# Changing a nanobody against a carboxypeptidase regulatory-like domain

The target was a carboxypeptidase regulatory-like domain-containing protein from a Candidatus Rokubacteria bacterium. The sequence used may represent just one domain of it.

Target sequence: MIQHRHLVTLGAAACVALSLGTAWGAELRGRMTLASGQPAANEAIQLKDKEIGRTDGAGAYLLNLPAGKHTLTVKGQPVDVQVSPNGSRQDVRLK

Starting binder, a 113-residue nanobody (VHH): EVQLVESGGGVVQPGGSLRLSCVASRIDLGLSTIAWYRQTPGNQRDWLATISRSGTTYYADSVKGRFTVSRDNAKNTVYLQMNSLRPEDTALYYCRDARHNYWGQGTLVTVSS

Predicted starting complex, target first:
């Protein structure tokens, strides 16, 4: 049933939620993996020593950041990212 | 200007040890997150270890148990102690202030018999 309200969220609904990020930032999304290739699951993502997000069980992440370059830290590893005003995707393989 | 200077590189035999130093001017390394990297020709810089502002240490799996990062605030110096060196550890080694994206010039480590 199209009116399956628990199923209304087509992929588009998820995309819409992502596109409605913060009023002052842009989206950065992707997946993080360990050196082994396994997901970097449930890992804190820090900016300037403060946790600003976390990967999920599949290693997926979504952040809202001002456009420009940032250096994140995950598991102590500096991770350089570039955030465009229209949103960005960056997958990361940790060492 | 901010300058990071690595030193302590050299030629050693497999199984040997070296201690690298990262000294800074115009920034207090005791208030910085400092990371060590290495680079071989034709490759990107590879992260090895970090010492956070709070003193927590982190290591890449490839060096865990062999390398130790530490800080001496009185000397404004961060160290990388490298033990059980292998030929694949041959590289140019850099320190980096990750919060401000400052890098040193590198110090060369050669591990060969």
């Amino acid at each position: 049933m199209i009116q399956h309200r628990h199923l209304v969220t087509l992929g588009a609904a998820a995309c819409v939620a992502l596109s409605l990020g913060t009023a002052w930032g842009a989206e950065l999304r992707g997946r993080m993996t360990l050196a082994s290739g396994q997901p970097a699951a449930n890992e804190a993502i820090q900016l300037k020593d403060k946790e600003i997000g976390r990967t999920d069980g599949a290693g997926a992440y979504l952040l809202n950041l001002p456009a420009g370059k940032h250096t994140l830290t995950v598991k102590g590893q500096p991770v350089d990212v570039q955030v465009s005003p229209n949103g960005s995707r960056q997958d990361v393989r940790l060492k | 200007e901010v300058q990071l200077v690595e030193s302590g590189g050299g030629v050693v035999q497999p199984g040997g040890s070296l201690r690298l130093s990262c000294v800074a001017s115009r920034i207090d390394l005791g208030l910085s997150t400092i990371a060590w990297y290495r680079q071989t020709p034709g490759n990107q810089r590879d992260w090895l270890a970090t010492i956070s502002r709070s003193g927590t240490t982190y290591y890449a799996d490839s060096v865990k148990g062999r390398f130790t990062v530490s800080r001496d605030n009185a000397k404004n110096t961060v160290y990388l102690q490298m033990n059980s060196l292998r030929p694949e550890d041959t590289a140019l080694y850099y320190c980096r202030d990750a919060r401000h994206n400052y890098w040193g010039q590198g110090t060369l480590v050669t591990v060969s018999s």

The site on the target combined strand residues T71, T73, Q77, P78 and D80 with loop residues K48, D49, K75, G76 and K95. Numbering runs sequentially along each chain, without an antibody scheme. All structures and binding effects here came from computation, not experiment.

At the start, binder A35 in CDR1 lay against target P78, and framework W47 covered target G76, Q77 and P78. Binder T50 and Y58 in CDR2 met the loop around target G76. Salt bridges joined framework D46 to target K95, and R96 in CDR3 to target D80.

## Step 1: T50F

T50F made the nanobody far less likely to bind, by the model. The threonine had rested against target G76 and hydrogen-bonded to its backbone, whereas the variant could not be placed reliably. Phenylalanine cannot make that bond and may also have been too bulky.

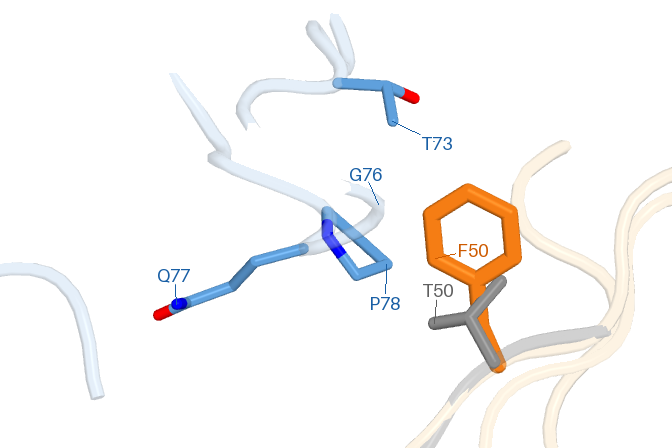
T50F, overlaid on the earlier pose near target T73 and G76–P78, with the old side chain gray, the new one orange and target residues blue. Each close-up shows one of several predicted models, with close polar atoms joined by dashes; a bond that most other predictions lack is treated as absent in the text.

## Step 2: Y58Q

With Y58Q, predicted binding became much less likely. Binder Y58 had packed against target K75 and G76, and with glutamine the binding position was uncertain. A flexible amide probably made a poor substitute for a broad, flat ring.

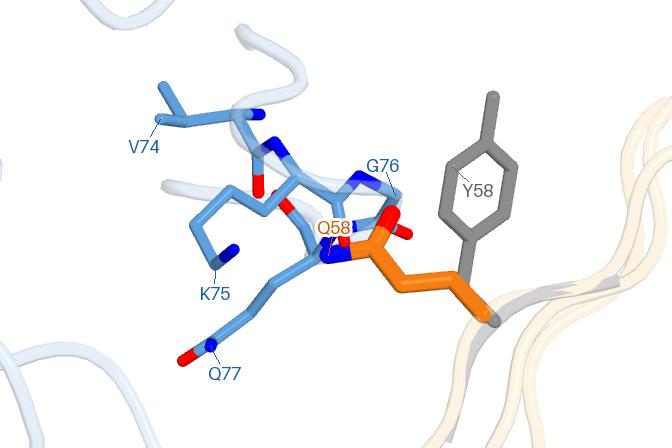
Y58Q, overlaid on the earlier pose beside target V74–Q77.

## Step 3: Y58F

The model judged Y58F less likely to bind. Phenylalanine kept the ring that had met target K75 and G76, yet no dependable pose emerged. The missing hydroxyl seemed to matter, although the tyrosine's contacts did not show why.

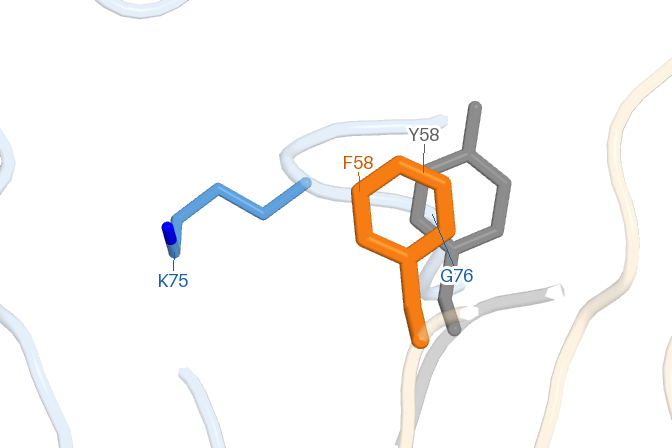
Y58F beside target K75 and G76.

## Step 4: R53Y and Y58W

Together, R53Y and Y58W left the design far less likely to bind in the model. Binder R53 in CDR2 had only grazed target D49, while Y58 had covered target K75 and G76. The variant had no clear placement. Tryptophan may have fitted the loop badly, but the two effects could not be separated.

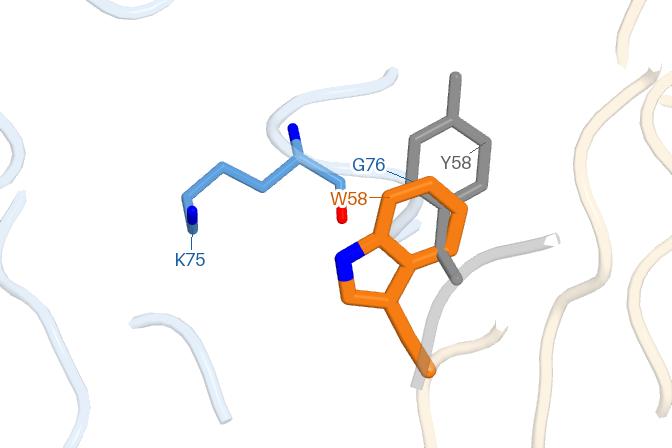
Y58W beside target K75 and G76.

## Step 5: R99N

R99N made binding far more likely, by the model. This CDR3 arginine had merely brushed target K48, whereas asparagine hydrogen-bonded to target D49. The change plausibly removed a positive charge from beside a lysine while supplying a donor of suitable length for the aspartate. This variant became the working design.

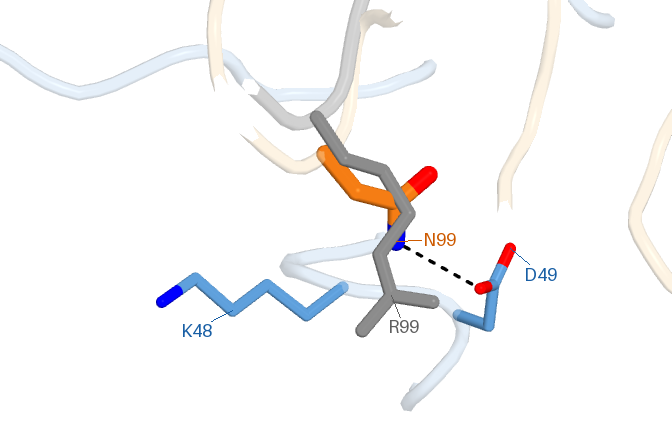
R99N beside target K48 and D49.

## Step 6: Y58N

Adding Y58N gave a design less likely to bind, according to the model. Asparagine still touched target K75 and G76, as tyrosine had, but presumably covered them less fully. Keeping the same partners did not guarantee an equally good fit, and Y58 stayed.

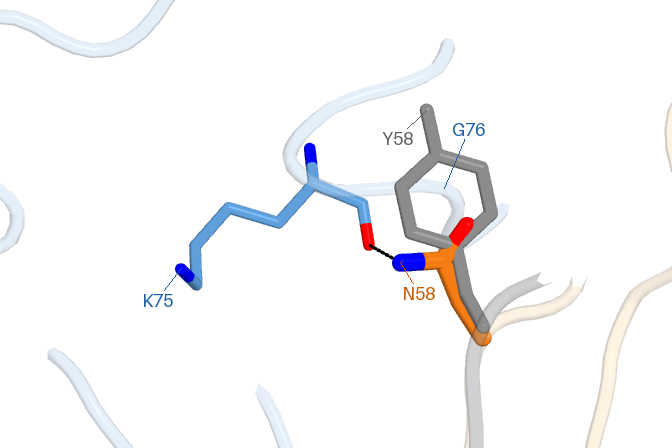
Y58N against target K75 and G76.

## Step 7: T50A and R96Y

The model rated T50A with R96Y much less likely to bind. In the working design, binder T50 bonded to the backbone of target G76, and R96 made both a hydrogen bond to target T71 and its salt bridge with D80. The changes removed a hydroxyl and a positive charge, and either loss could explain why the complex became uncertain.

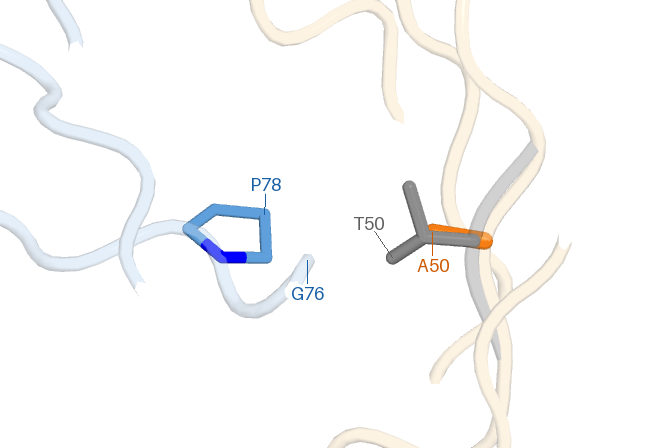
T50A, overlaid on the earlier pose near target G76 and P78.

## Step 8: Y58L and N99M

After Y58L and N99M, modelled binding was far less likely. Leucine removed the ring from target K75 and G76, while methionine could not reproduce the asparagine's hydrogen bond to target D49. No trustworthy pose was found, and both changes may have contributed.

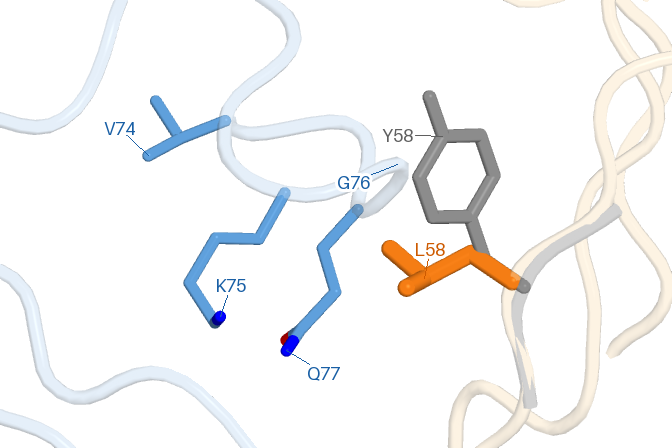
Y58L, overlaid on the earlier pose beside target V74–Q77.

## Step 9: T33S and R96K

T33S plus R96K was less likely to bind, by the model. In CDR1, serine kept the threonine's hydrogen bond to target D49 and added a backbone one. Lysine, however, held neither target T71 nor D80. Elsewhere, binder Y37 replaced A35 and A98 against target P78, and binder R53 gained a hydrogen bond to the backbone of target D49.

Positive charge alone may have been insufficient at position 96, since arginine's longer, forked side chain can engage two partners. The paired changes left that unproven, and neither was kept here.

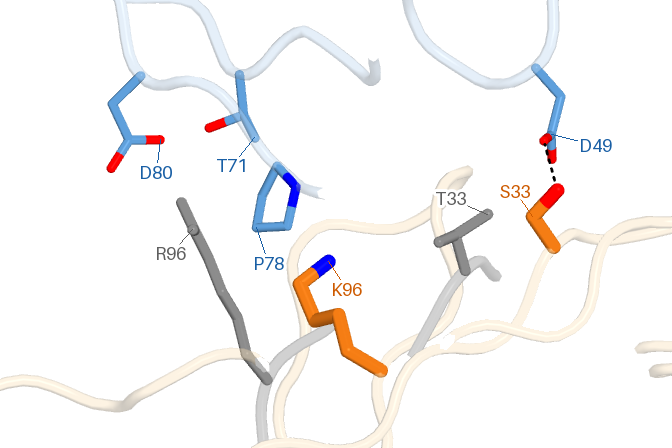
T33S and R96K with target D49, T71, P78 and D80.

## Step 10: A35V and A98E

Combining A35V and A98E made predicted binding much less likely. Both binder alanines, in CDR1 and CDR3 respectively, had sat against target P78, and the variant lacked a reliable pose. A charged glutamate beside the nonpolar proline ring was a plausible cause, as was crowding by valine.

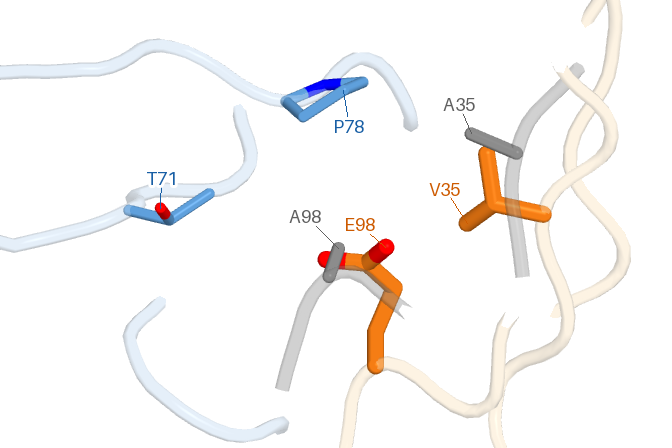
A35V and A98E near target T71 and P78.

## Step 11: Y58L and A98G

By the model, a design carrying Y58L and A98G was far less likely to bind. It gave up the ring against target K75 and G76 and the methyl group against target P78. Its placement was uncertain, perhaps because packing had thinned in two places.

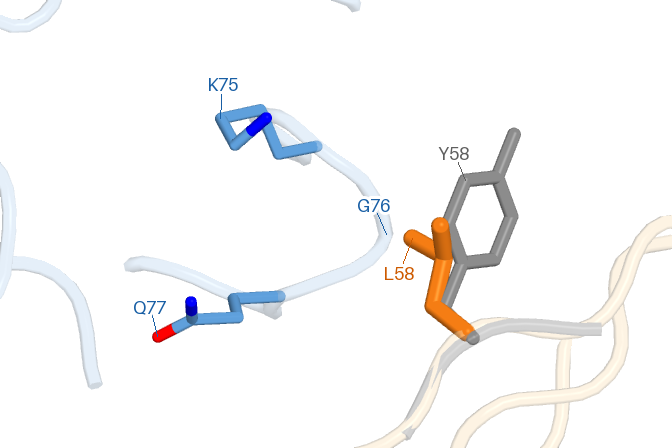
Y58L, overlaid on the earlier pose near target K75–Q77.

## Step 12: R96Y and A98G

R96Y with A98G also came out far less likely to bind in the model. Tyrosine replaced the arginine that had held target T71 and D80, and glycine left no side chain for target P78. No clear pose resulted, and neither change was tested alone.

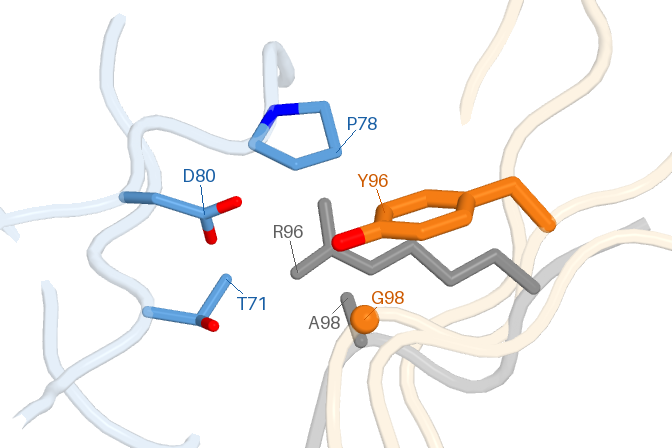
R96Y and A98G near target T71, P78 and D80.

## Step 13: R53K and H100N

With R53K and H100N, the model found the nanobody more likely to bind. Binder R53 had by now formed a salt bridge with target D49, whereas lysine simply rested against that residue. Position 100 in CDR3 had no lasting target contact before or after. These contacts did not explain the gain. Both changes joined R99N in the working design.

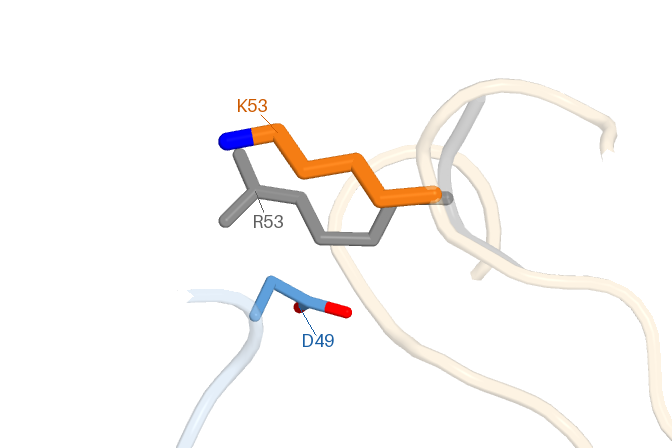
R53K beside target D49.

## Step 14: R96E

R96E left the design far less likely to bind, by the model. The arginine had bonded to target T71 and D80, and with glutamate the complex could not be placed with confidence. Reversing the charge probably turned attraction to D80 into repulsion. This single change showed that position 96 mattered in its own right.

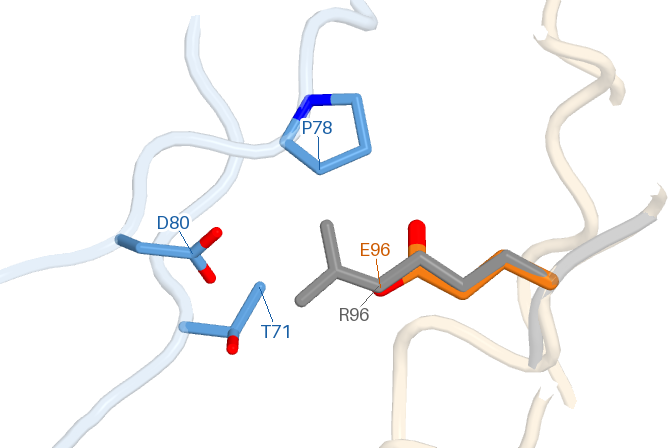
R96E, overlaid on the earlier pose near target T71, P78 and D80.

## Step 15: S32R and T50L

The pair S32R and T50L made modelled binding much less likely. Binder S32 in CDR1 had scarcely reached target D49, while T50 had bonded to the backbone of target G76. The variant had no dependable pose. All three replacements tried at position 50 lacked a hydroxyl, suggesting that this bond mattered, though S32R may have contributed here.

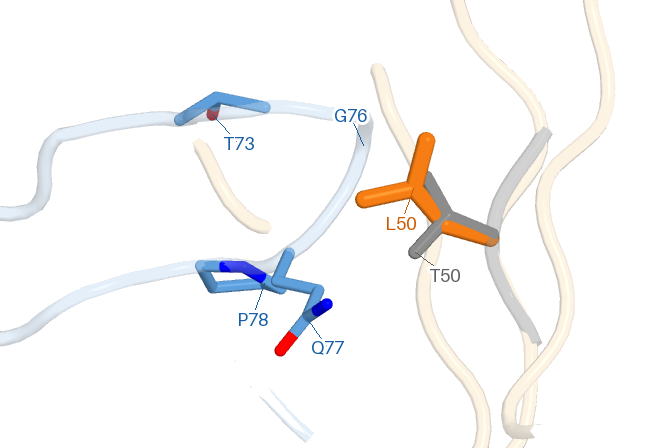
T50L, overlaid on the earlier pose near target T73 and G76–P78.

## Step 16: T33S and A98L

T33S together with A98L was more likely to bind, according to the model. Serine preserved the hydrogen bond to target D49, and leucine lay against target P78 as alanine had. Binder Y37 took over from A35 at P78, while binder T50 and K53 lost their packing against target G76 and D49, respectively. Leucine may have covered the proline better, but its effect was not isolated. Both changes were kept.

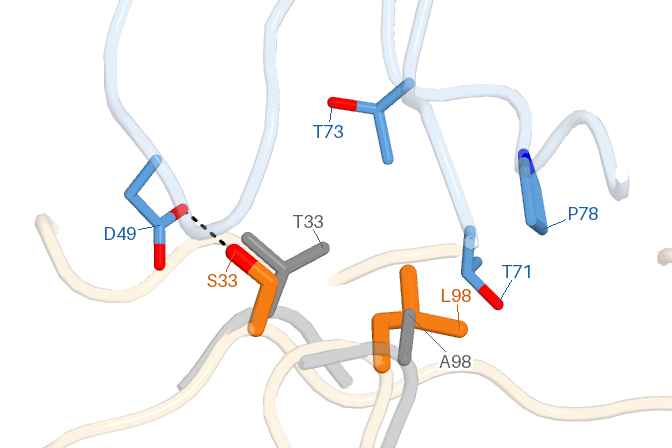
A98L and T33S with target D49, T71, T73 and P78.

## The final design

The best design carried T33S, R53K, A98L, R99N and H100N. By the model, it was far more likely to bind than the starting nanobody, and its interface was predicted with confidence.

Final sequence: EVQLVESGGGVVQPGGSLRLSCVASRIDLGLSSIAWYRQTPGNQRDWLATISKSGTTYYADSVKGRFTVSRDNAKNTVYLQMNSLRPEDTALYYCRDLNNNYWGQGTLVTVSS

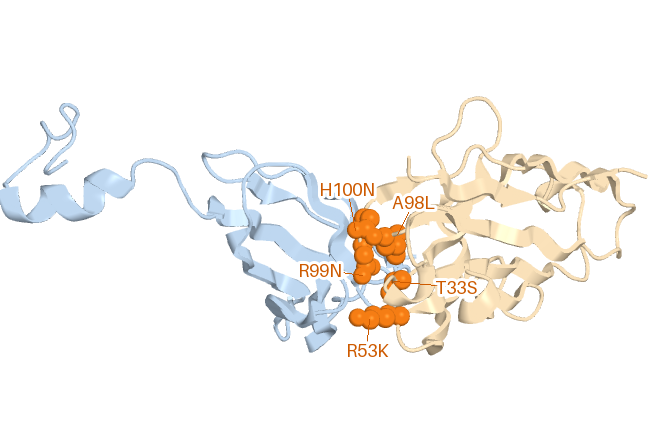
The final complex, with the target pale blue, the binder pale orange and side chains that differ from the start as orange spheres.

## What this target wants from a binder

The predictions favored nonpolar packing around target P78, supplied by binder Y37, W47 and L98. At the neighboring loop, they favored threonine at binder position 50, bonded to the backbone of target G76, and tyrosine at 58, lying against target K75 and G76.

Polar partners completed the favored interface. Binder R96 engaged target T71 and D80, and binder D46 paired with target K95, although D46 was never varied. Small, neutral donors at binder S33 and N99 met target D49, with asparagine at 99 giving the clearest predicted gain.

The predictions argued against phenylalanine at binder position 50, an acid at 96, arginine at 99, and replacing Y58, even with phenylalanine. Other replacements at 50 and 96, methionine at 99, and glycine or glutamate at 98 also fared poorly, but only in paired changes, so those warnings were less certain.